# Editing a nanobody against a thioredoxin-like protein

The target was a thioredoxin-like fold domain-containing protein from the DPANN group, possibly a single domain of it.

Target sequence: MKVKIFTKDECPNCPQAKDIGEKLETEGHNIEYYNISTIDGLTESSFYRIMSTPSILITEDDNKERNAWRSTLPSITEIRKVLAK

Starting nanobody, numbered sequentially along the chain: QVQLQESGGGLVQPGGSLRLSCAASGSISNFDVMGWYRQDPGKGRELVALIVFNVRARYAGSVKGRFTISRDNAKNTVYLEMSSLKPEDTAVYYCNAFNPGFVTPENEFWGQGTQVTVSS

Co-folded model of the target and the binder:
Amino acid sequence: MKVKIFTKDECPNCPQAKDIGEKLETEGHNIEYYNISTIDGLTESSFYRIMSTPSILITEDDNKERNAWRSTLPSITEIRKVLAK
Amino acid sequence: QVQLQESGGGLVQPGGSLRLSCAASGSISNFDVMGWYRQDPGKGRELVALIVFNVRARYAGSVKGRFTISRDNAKNTVYLEMSSLKPEDTAVYYCNAFNPGFVTPENEFWGQGTQVTVSS
């Protein structure tokens, strides 16, 4: 599974999402960061219909969507539950 | 307000080709993302293709290599070139334009849909 973290420039709540990403990386999870101010980041966010930042998405390794938090950041415990399945 | 109008749908044999067009009533240069979705009766709309600005296209796996999206800002039109059509491509096809709200205010528009039927 992959954890995709969507951020933008000048984003007050994005540091919290990046902190979650760092903790999950130390646990051995695959974390990808997408800045939607870039073409690559905007393409990825548009493909999954990410309409706000920060957002967190979990996909399978083939990029099929499994879970998404598109409005409010989840707790790291909520993310860990999905990753344990 | 932007209005989107699809055209070019119809009945085609398996292996055939169609070109869908989506004309906009306002300037499409105001939208970061445009795309095509399709829907079978009783199912949700699924992504077919999207184009970010005029530089990056992305496709659903089921149509990759067979469909091409393009965007002509001067004509206020988005195209979907469909080739090697299969019966499973049968659906109502919808044009979509949106800004995700990251740089400019969020807005999104849908066309009315055009039927594509692939049958012998």

All structures were computed, and every gain, loss or tie in binding was a prediction rather than a measurement.

## D32F and F102Y

The first candidate combined D32F in the binder's CDR1 with F102Y in CDR3, and predicted binding was essentially unchanged. Asp32 had only grazed the target's Leu42, and Phe102 its Met51. Neither replacement found a steady contact, so a new ring and an added hydroxyl apparently had little to act on. The starting design remained the incumbent.

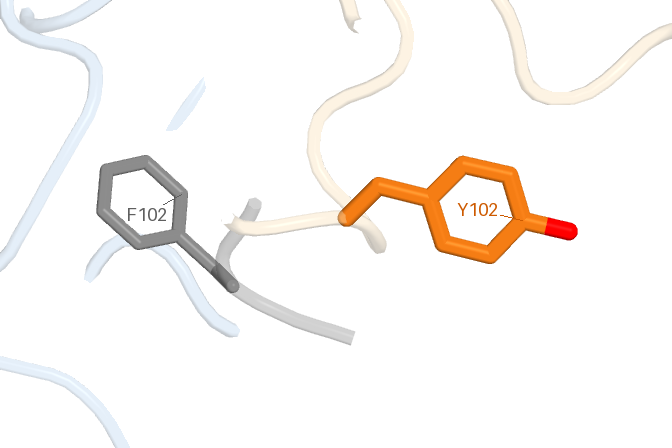
F102Y, with the old binder laid onto the new pose and no target residue close enough to draw; close-ups show old side chains in gray, new ones in orange and target residues in blue. Throughout, dashed lines are the polar contacts of just the one model drawn; some don't hold up in repeat predictions, and the text doesn't count them.

## F98W and P105D

Two CDR3 edits, F98W and P105D, were predicted to boost binding. Trp98 lay against the target's Ser46 and Met51, as Phe98 had, and the binder's Glu108 now also packed against Met51. Position 105 had no stable contact as either proline or aspartate. The broader indole ring may have filled this patch better, though neither edit was tested alone. Both were carried forward in the new incumbent.

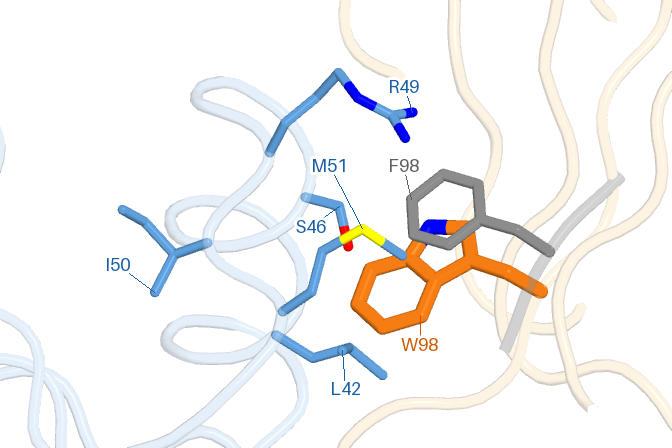
F98W beside target residues Leu42, Ser46, Arg49, Ile50 and Met51.

## F53L and N96D

The calculation disfavored F53L in CDR2 paired with N96D in CDR3. Phe53 had covered the target's Ile39 and Leu42, whereas the smaller leucine reached only Leu42. Asp96 turned a glancing contact with the target's Arg49 into a salt bridge, but that did not rescue the pair. Lost nonpolar contact or the cost of shielding a new charge from water could have been responsible. The incumbent stayed.

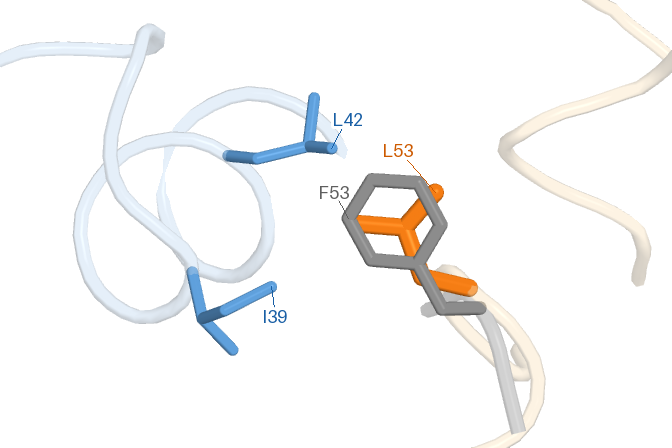
F53L with the target's Ile39 and Leu42.

## V52A and P100A

With V52A in CDR2 and P100A in CDR3, the candidate was a far poorer predicted binder and was dropped. Val52 had rested on the target's Leu42 and Thr43, and Pro100 on Leu42 as well. The variant could not be placed on the target with confidence, so its contacts were unknown. Trimming both side chains plausibly removed nonpolar cover from Leu42, and losing proline may also have loosened the loop.

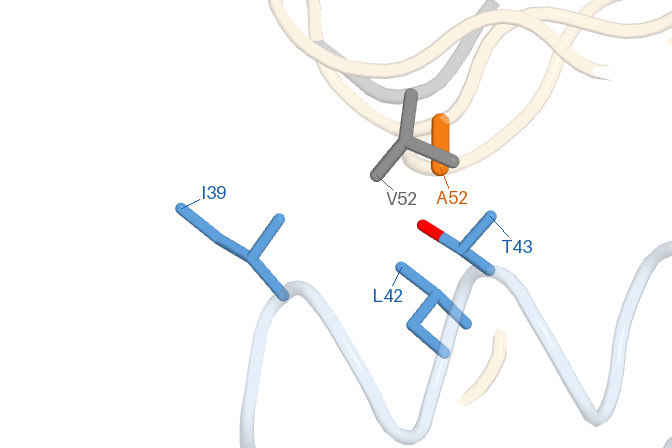
V52A near the target's Ile39, Leu42 and Thr43.

## L50E and Y59M

The CDR2 edits L50E and Y59M were predicted to diminish binding. Leu50 had packed against the target's Ser46 and Phe47; glutamate hydrogen-bonded to Ser46 but gave up the ring. Met59 lost tyrosine's faint touch on Phe47.

The binder's Leu47 also came away from Phe47, and its Val52 and Arg58 stopped packing on the target's Thr43, although Pro100 gained the target's Ile36. A charge probably suited this largely nonpolar patch poorly. Neither edit was kept.

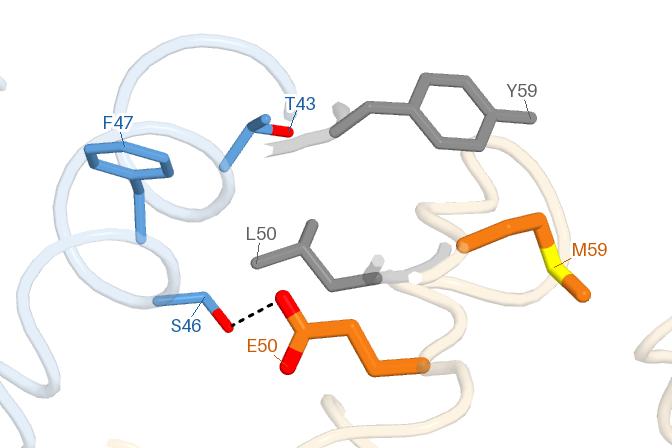
L50E and Y59M with target residues Thr43, Ser46 and Phe47.

## D32G and F53H

Combining D32G in CDR1 with F53H in CDR2 left predicted binding about level, and the incumbent stood. Gly32 skimmed the target's Leu42 much as aspartate had. His53 held on to the target's Ile39 but not Leu42, which suggested that a smaller, more polar ring could serve here and that the contact between position 53 and Leu42 was dispensable.

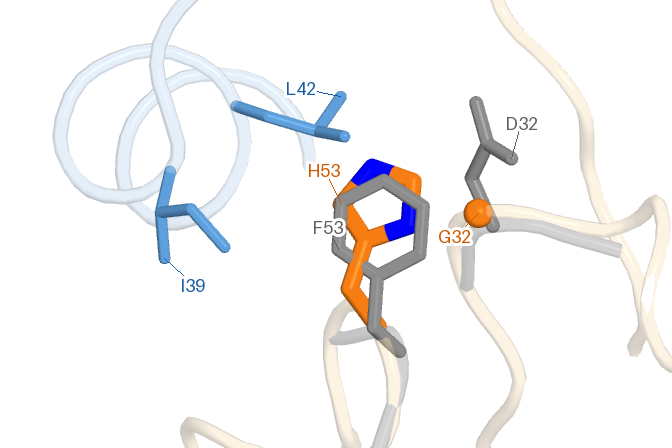
F53H and D32G with the target's Ile39 and Leu42.

## F53L and G101P

F53L, this time with G101P in CDR3, was strongly disfavored by the calculation. Leu53 retained both of phenylalanine's partners, the target's Ile39 and Leu42. Gly101 had brushed the target's Lys8 and Met51, while proline settled against Ile36 and Met51. These contacts did not explain the drop. Proline may have strained the loop, but F53L could have contributed too, and both were discarded.

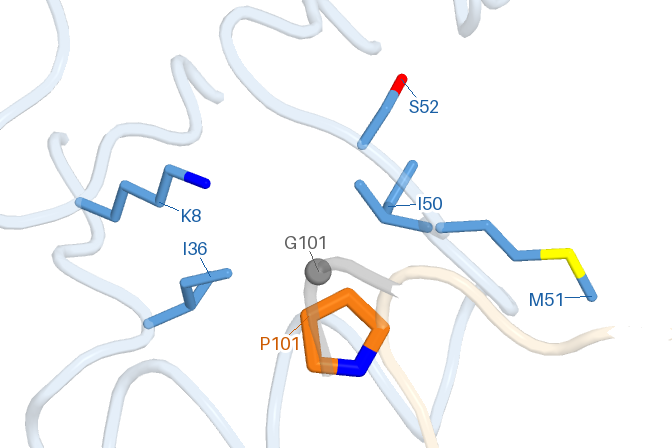
G101P among target residues Lys8, Ile36, Ile50, Met51 and Ser52.

## E106F

On its own, E106F in CDR3 made no appreciable difference to predicted binding. Neither glutamate nor phenylalanine engaged the target steadily, which probably explained why so large a change in chemistry mattered so little. The incumbent was unchanged.

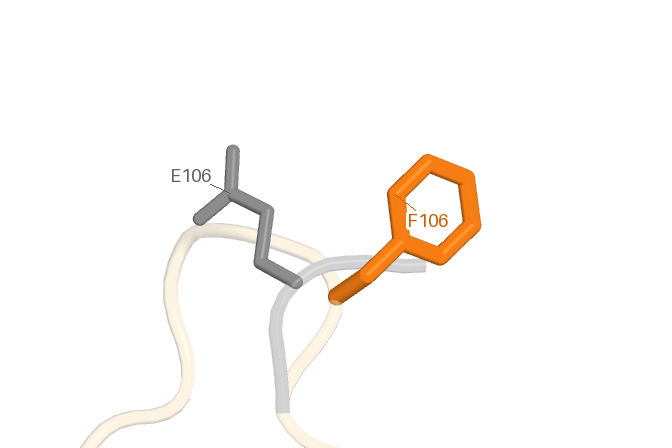
E106F, with no target residue near enough to draw.

## V33T and R58N

V33T in CDR1 and R58N in CDR2 were predicted to diminish binding sharply. Val33 had sat against the target's Leu42 and Ser46. Arg58 had lain along the target's Thr43 and Phe47 while forming a salt bridge with Glu44. No reliable pose emerged for the variant, which was set aside. Threonine put a hydroxyl in place of a methyl, and asparagine lacked arginine's reach and charge, so either could have done harm.

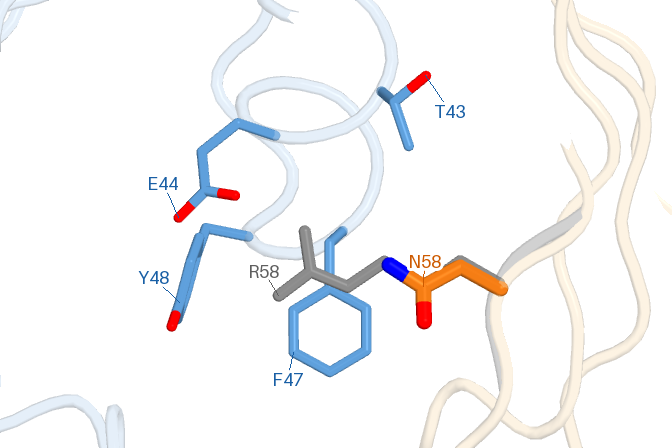
R58N, with the variant laid onto the earlier design's pose, beside the target's Thr43, Glu44, Phe47 and Tyr48.

## Y59L and E108D

The candidate carrying Y59L in CDR2 and E108D in CDR3 was a poorer predicted binder than the incumbent. Leu59, like tyrosine, only skirted the target's Phe47. Asp108 preserved the salt bridge to the target's Arg49 but lost glutamate's packing against Met51, perhaps because it was a methylene shorter. Arg49 also gained a hydrogen bond from the binder's Asn96 and packing from Trp98, evidently without making up the difference. The edits went no further.

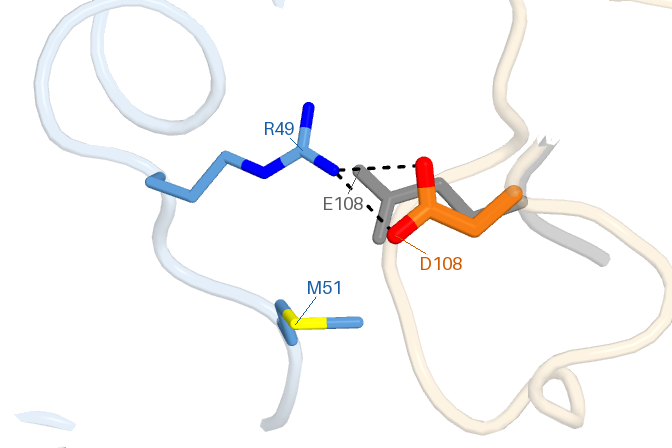
E108D with the target's Arg49 and Met51.

## N99R

Predicted binding held steady with N99R in CDR3. Although it sat between the binder's Trp98 and Pro100, which both touched the target, position 99 had no lasting contact before or after. The added positive charge apparently found no partner, and the incumbent kept its place.

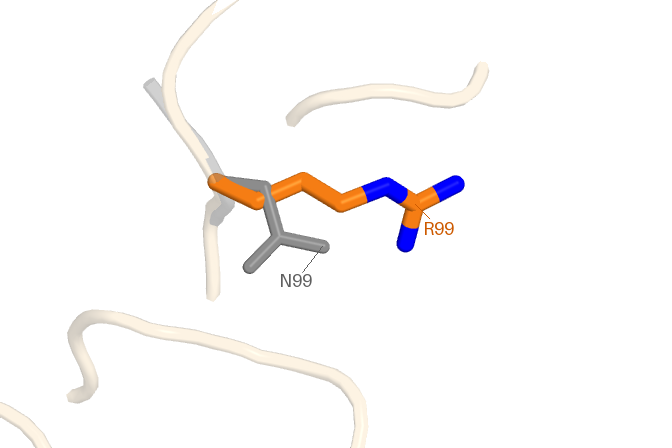
N99R, with no target residue within drawing range.

## G101D and E106F

The calculation favored G101D together with E106F, both in CDR3. Asp101 gave up glycine's faint contacts with the target's Lys8 and Met51, and Phe106 again had no steady partner, so direct contacts offered no explanation. Since E106F alone had been neutral, the gain seemed to need G101D, by itself or in combination, perhaps through a change in loop shape. This candidate became the incumbent.

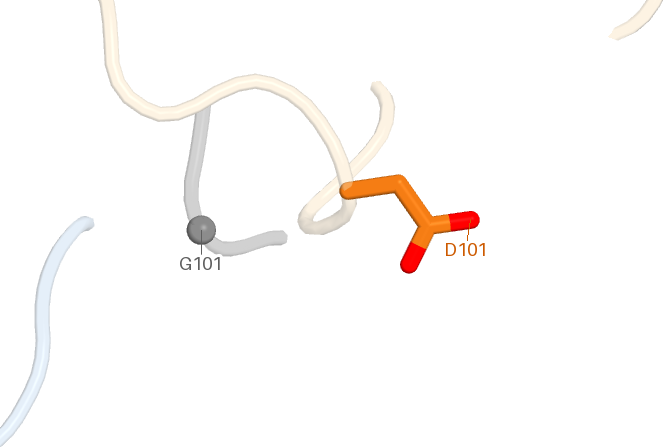
G101D, with the old binder laid onto the new pose and no target residue close enough to show.

## V33A

The single CDR1 edit V33A produced a much poorer predicted binder. Val33 had packed against the target's Leu42, whereas alanine lost that contact and merely grazed Ser46. With no second edit involved, the result suggested that valine's branched methyl groups filled an important space beside Leu42. It also fitted the earlier decline of the candidate containing V33T. Valine was retained.

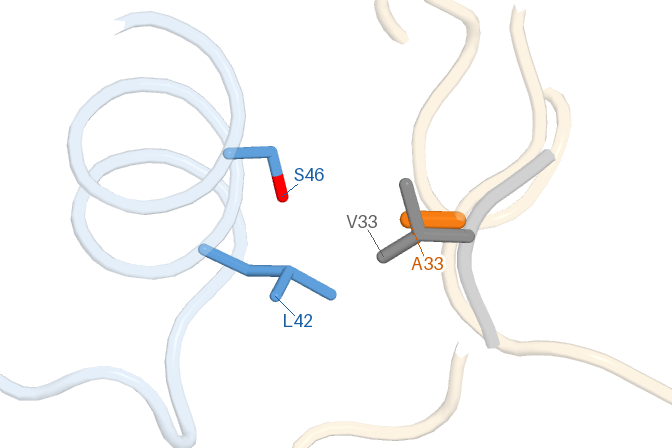
V33A next to the target's Leu42 and Ser46.

## V55I

V55I in CDR2 was predicted to boost binding. Both valine and isoleucine packed against the target's Ile39, so the partner stayed the same. The extra carbon probably gave a closer fit to that nonpolar side chain while keeping valine's branched shape. The edit was carried into a new incumbent.

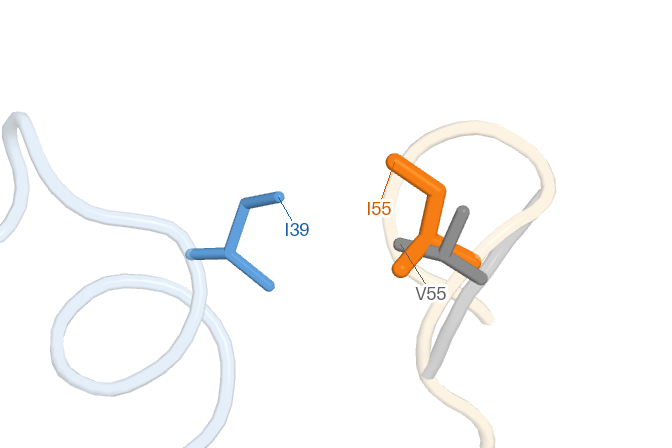
V55I against the target's Ile39.

## N30R and Y59F

N30R in CDR1 with Y59F in CDR2 was disfavored by the calculation and not adopted. Position 30 had no steady contact in either form, and Phe59 touched the target's Phe47 as lightly as tyrosine had. Elsewhere, the binder's Val33 gained packing on the target's Ser46, but Trp98 lost a hydrogen bond that it made to that serine in the incumbent. The cost may therefore have been indirect.

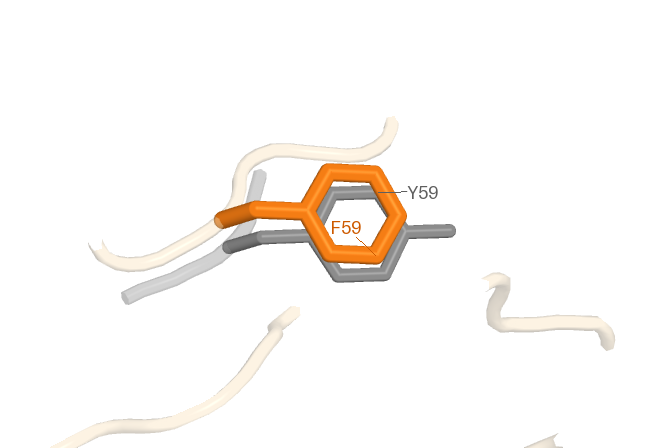
Y59F, with no target residue close enough to appear.

## F102S and N107Q

Together, the CDR3 edits F102S and N107Q were predicted to diminish binding. Position 102 had no stable partner before or after, and Gln107 lost asparagine's slight contact with the target's Met51. The binder's Phe106 now packed against Met51, while the hydrogen bond from Trp98 to the target's Ser46 disappeared. A rearranged loop was one possible cause. The incumbent remained.

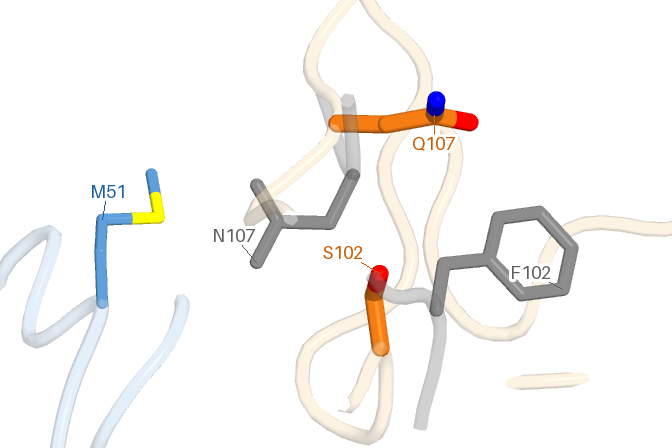
N107Q and F102S with the target's Met51.

## N30R and V103S

Pairing N30R in CDR1 with V103S in CDR3 gave a poorer predicted binder, which was not kept. Arg30 again found no partner, and Ser103 just reached the target's Lys8, where valine had made no steady contact. The binder's Val33 picked up the target's Ser46, but Trp98 lost both its packing on Leu42 and its hydrogen bond to Ser46. The tryptophan seemed sensitive to changes at other positions.

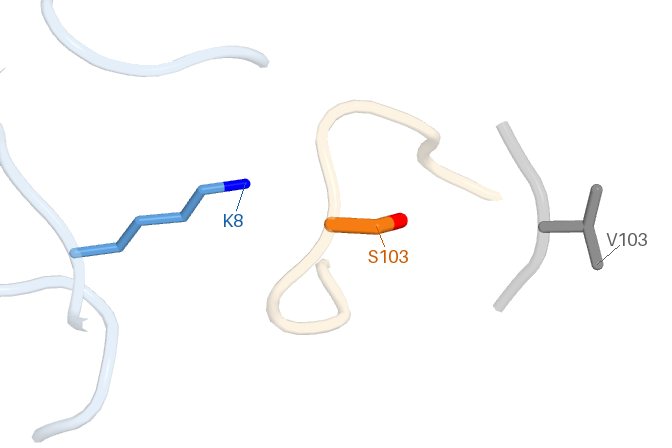
V103S near the target's Lys8, with the old binder laid onto the new pose.

## N99R and V103S

The calculation disfavored N99R combined with V103S, so the incumbent stayed. Neither CDR3 position held a steady contact before or after. The binder's Val33, Phe53 and Phe106 gained packing on the target's Ser46, Leu42 and Met51, respectively, yet Trp98 again lost Leu42 and its hydrogen bond to Ser46. N99R had been neutral in an earlier incumbent, so suspicion fell on V103S, possibly through reduced support for the loop.

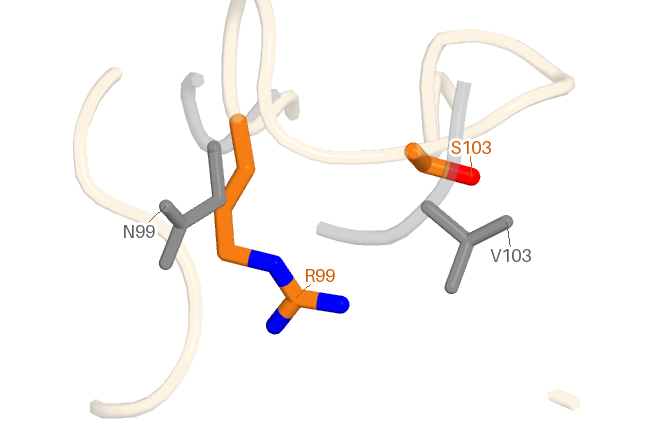
N99R and V103S, with no target residue near enough to show.

## Y59F and V103S

Y59F in CDR2 plus V103S in CDR3 was predicted to diminish binding and was not carried forward. Phe59 still only brushed the target's Phe47, and Ser103 made a marginal new contact with its Lys8. Once more, the binder's Trp98 lost its hydrogen bond to the target's Ser46. That recurring loss accompanied poorer predictions, although it was never shown to cause them.

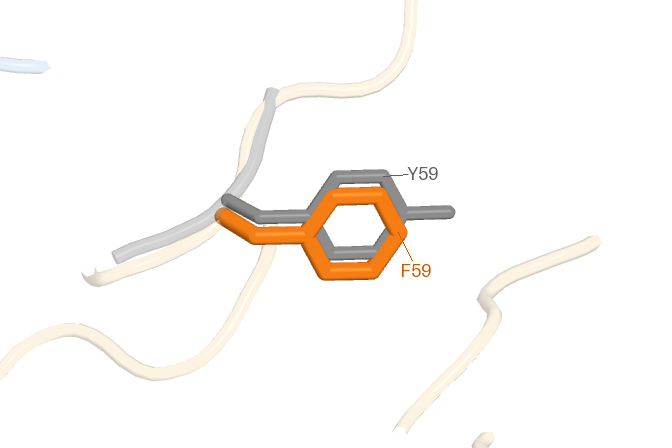
Y59F, with no target residue lying close enough to draw.

## The final design and what the target wants

The best design carried V55I, F98W, G101D, P105D and E106F. It was a far better predicted binder than the starting nanobody, with a confidently modelled interface.

Final sequence: QVQLQESGGGLVQPGGSLRLSCAASGSISNFDVMGWYRQDPGKGRELVALIVFNIRARYAGSVKGRFTISRDNAKNTVYLEMSSLKPEDTAVYYCNAWNPDFVTDFNEFWGQGTQVTVSS

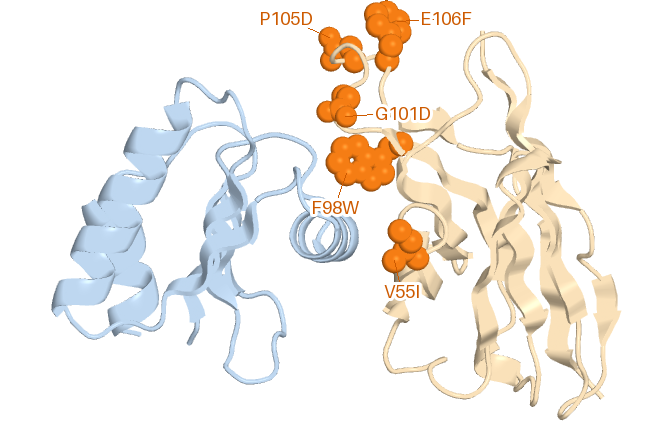
The final complex, with the target in pale blue, the binder in pale orange and side chains that differ from the start as orange spheres.

The predictions favored close nonpolar packing along the target's helical stretch from Ile39 to Phe47. The binder's Phe53 and Ile55 covered Ile39, its Val33, Val52 and Pro100 surrounded Leu42, and its Leu47 and Leu50 met Phe47. Single edits gave the clearest evidence, favoring valine over alanine at 33 and isoleucine over valine at 55. The favored residue at 98 was tryptophan, whose large ring spanned the target's Leu42, Ser46 and Met51 and hydrogen-bonded to Ser46.

Long charged side chains complemented this packing. The binder's Arg56 and Arg58 paired with the target's Asp40 and Glu44 while lying against the helix. The target's Arg49 took a salt bridge from Glu108, which also reached Met51, and a hydrogen bond from framework Tyr37.

The predictions argued against shrinking the side chains around Leu42, placing a charge at binder position 50, or shortening Arg58 or Glu108, though much of that evidence came from paired edits. At 101, the candidate with aspartate was favored and the one with proline disfavored. New polar contacts did not guarantee a gain, and every candidate that replaced Tyr59 or Val103 was disfavored despite their minimal contact with the target. Overall, the calculation favored snug hydrophobic cover of the helix, long salt-bridging side chains beside it, and a CDR3 that kept Trp98 seated against Ser46.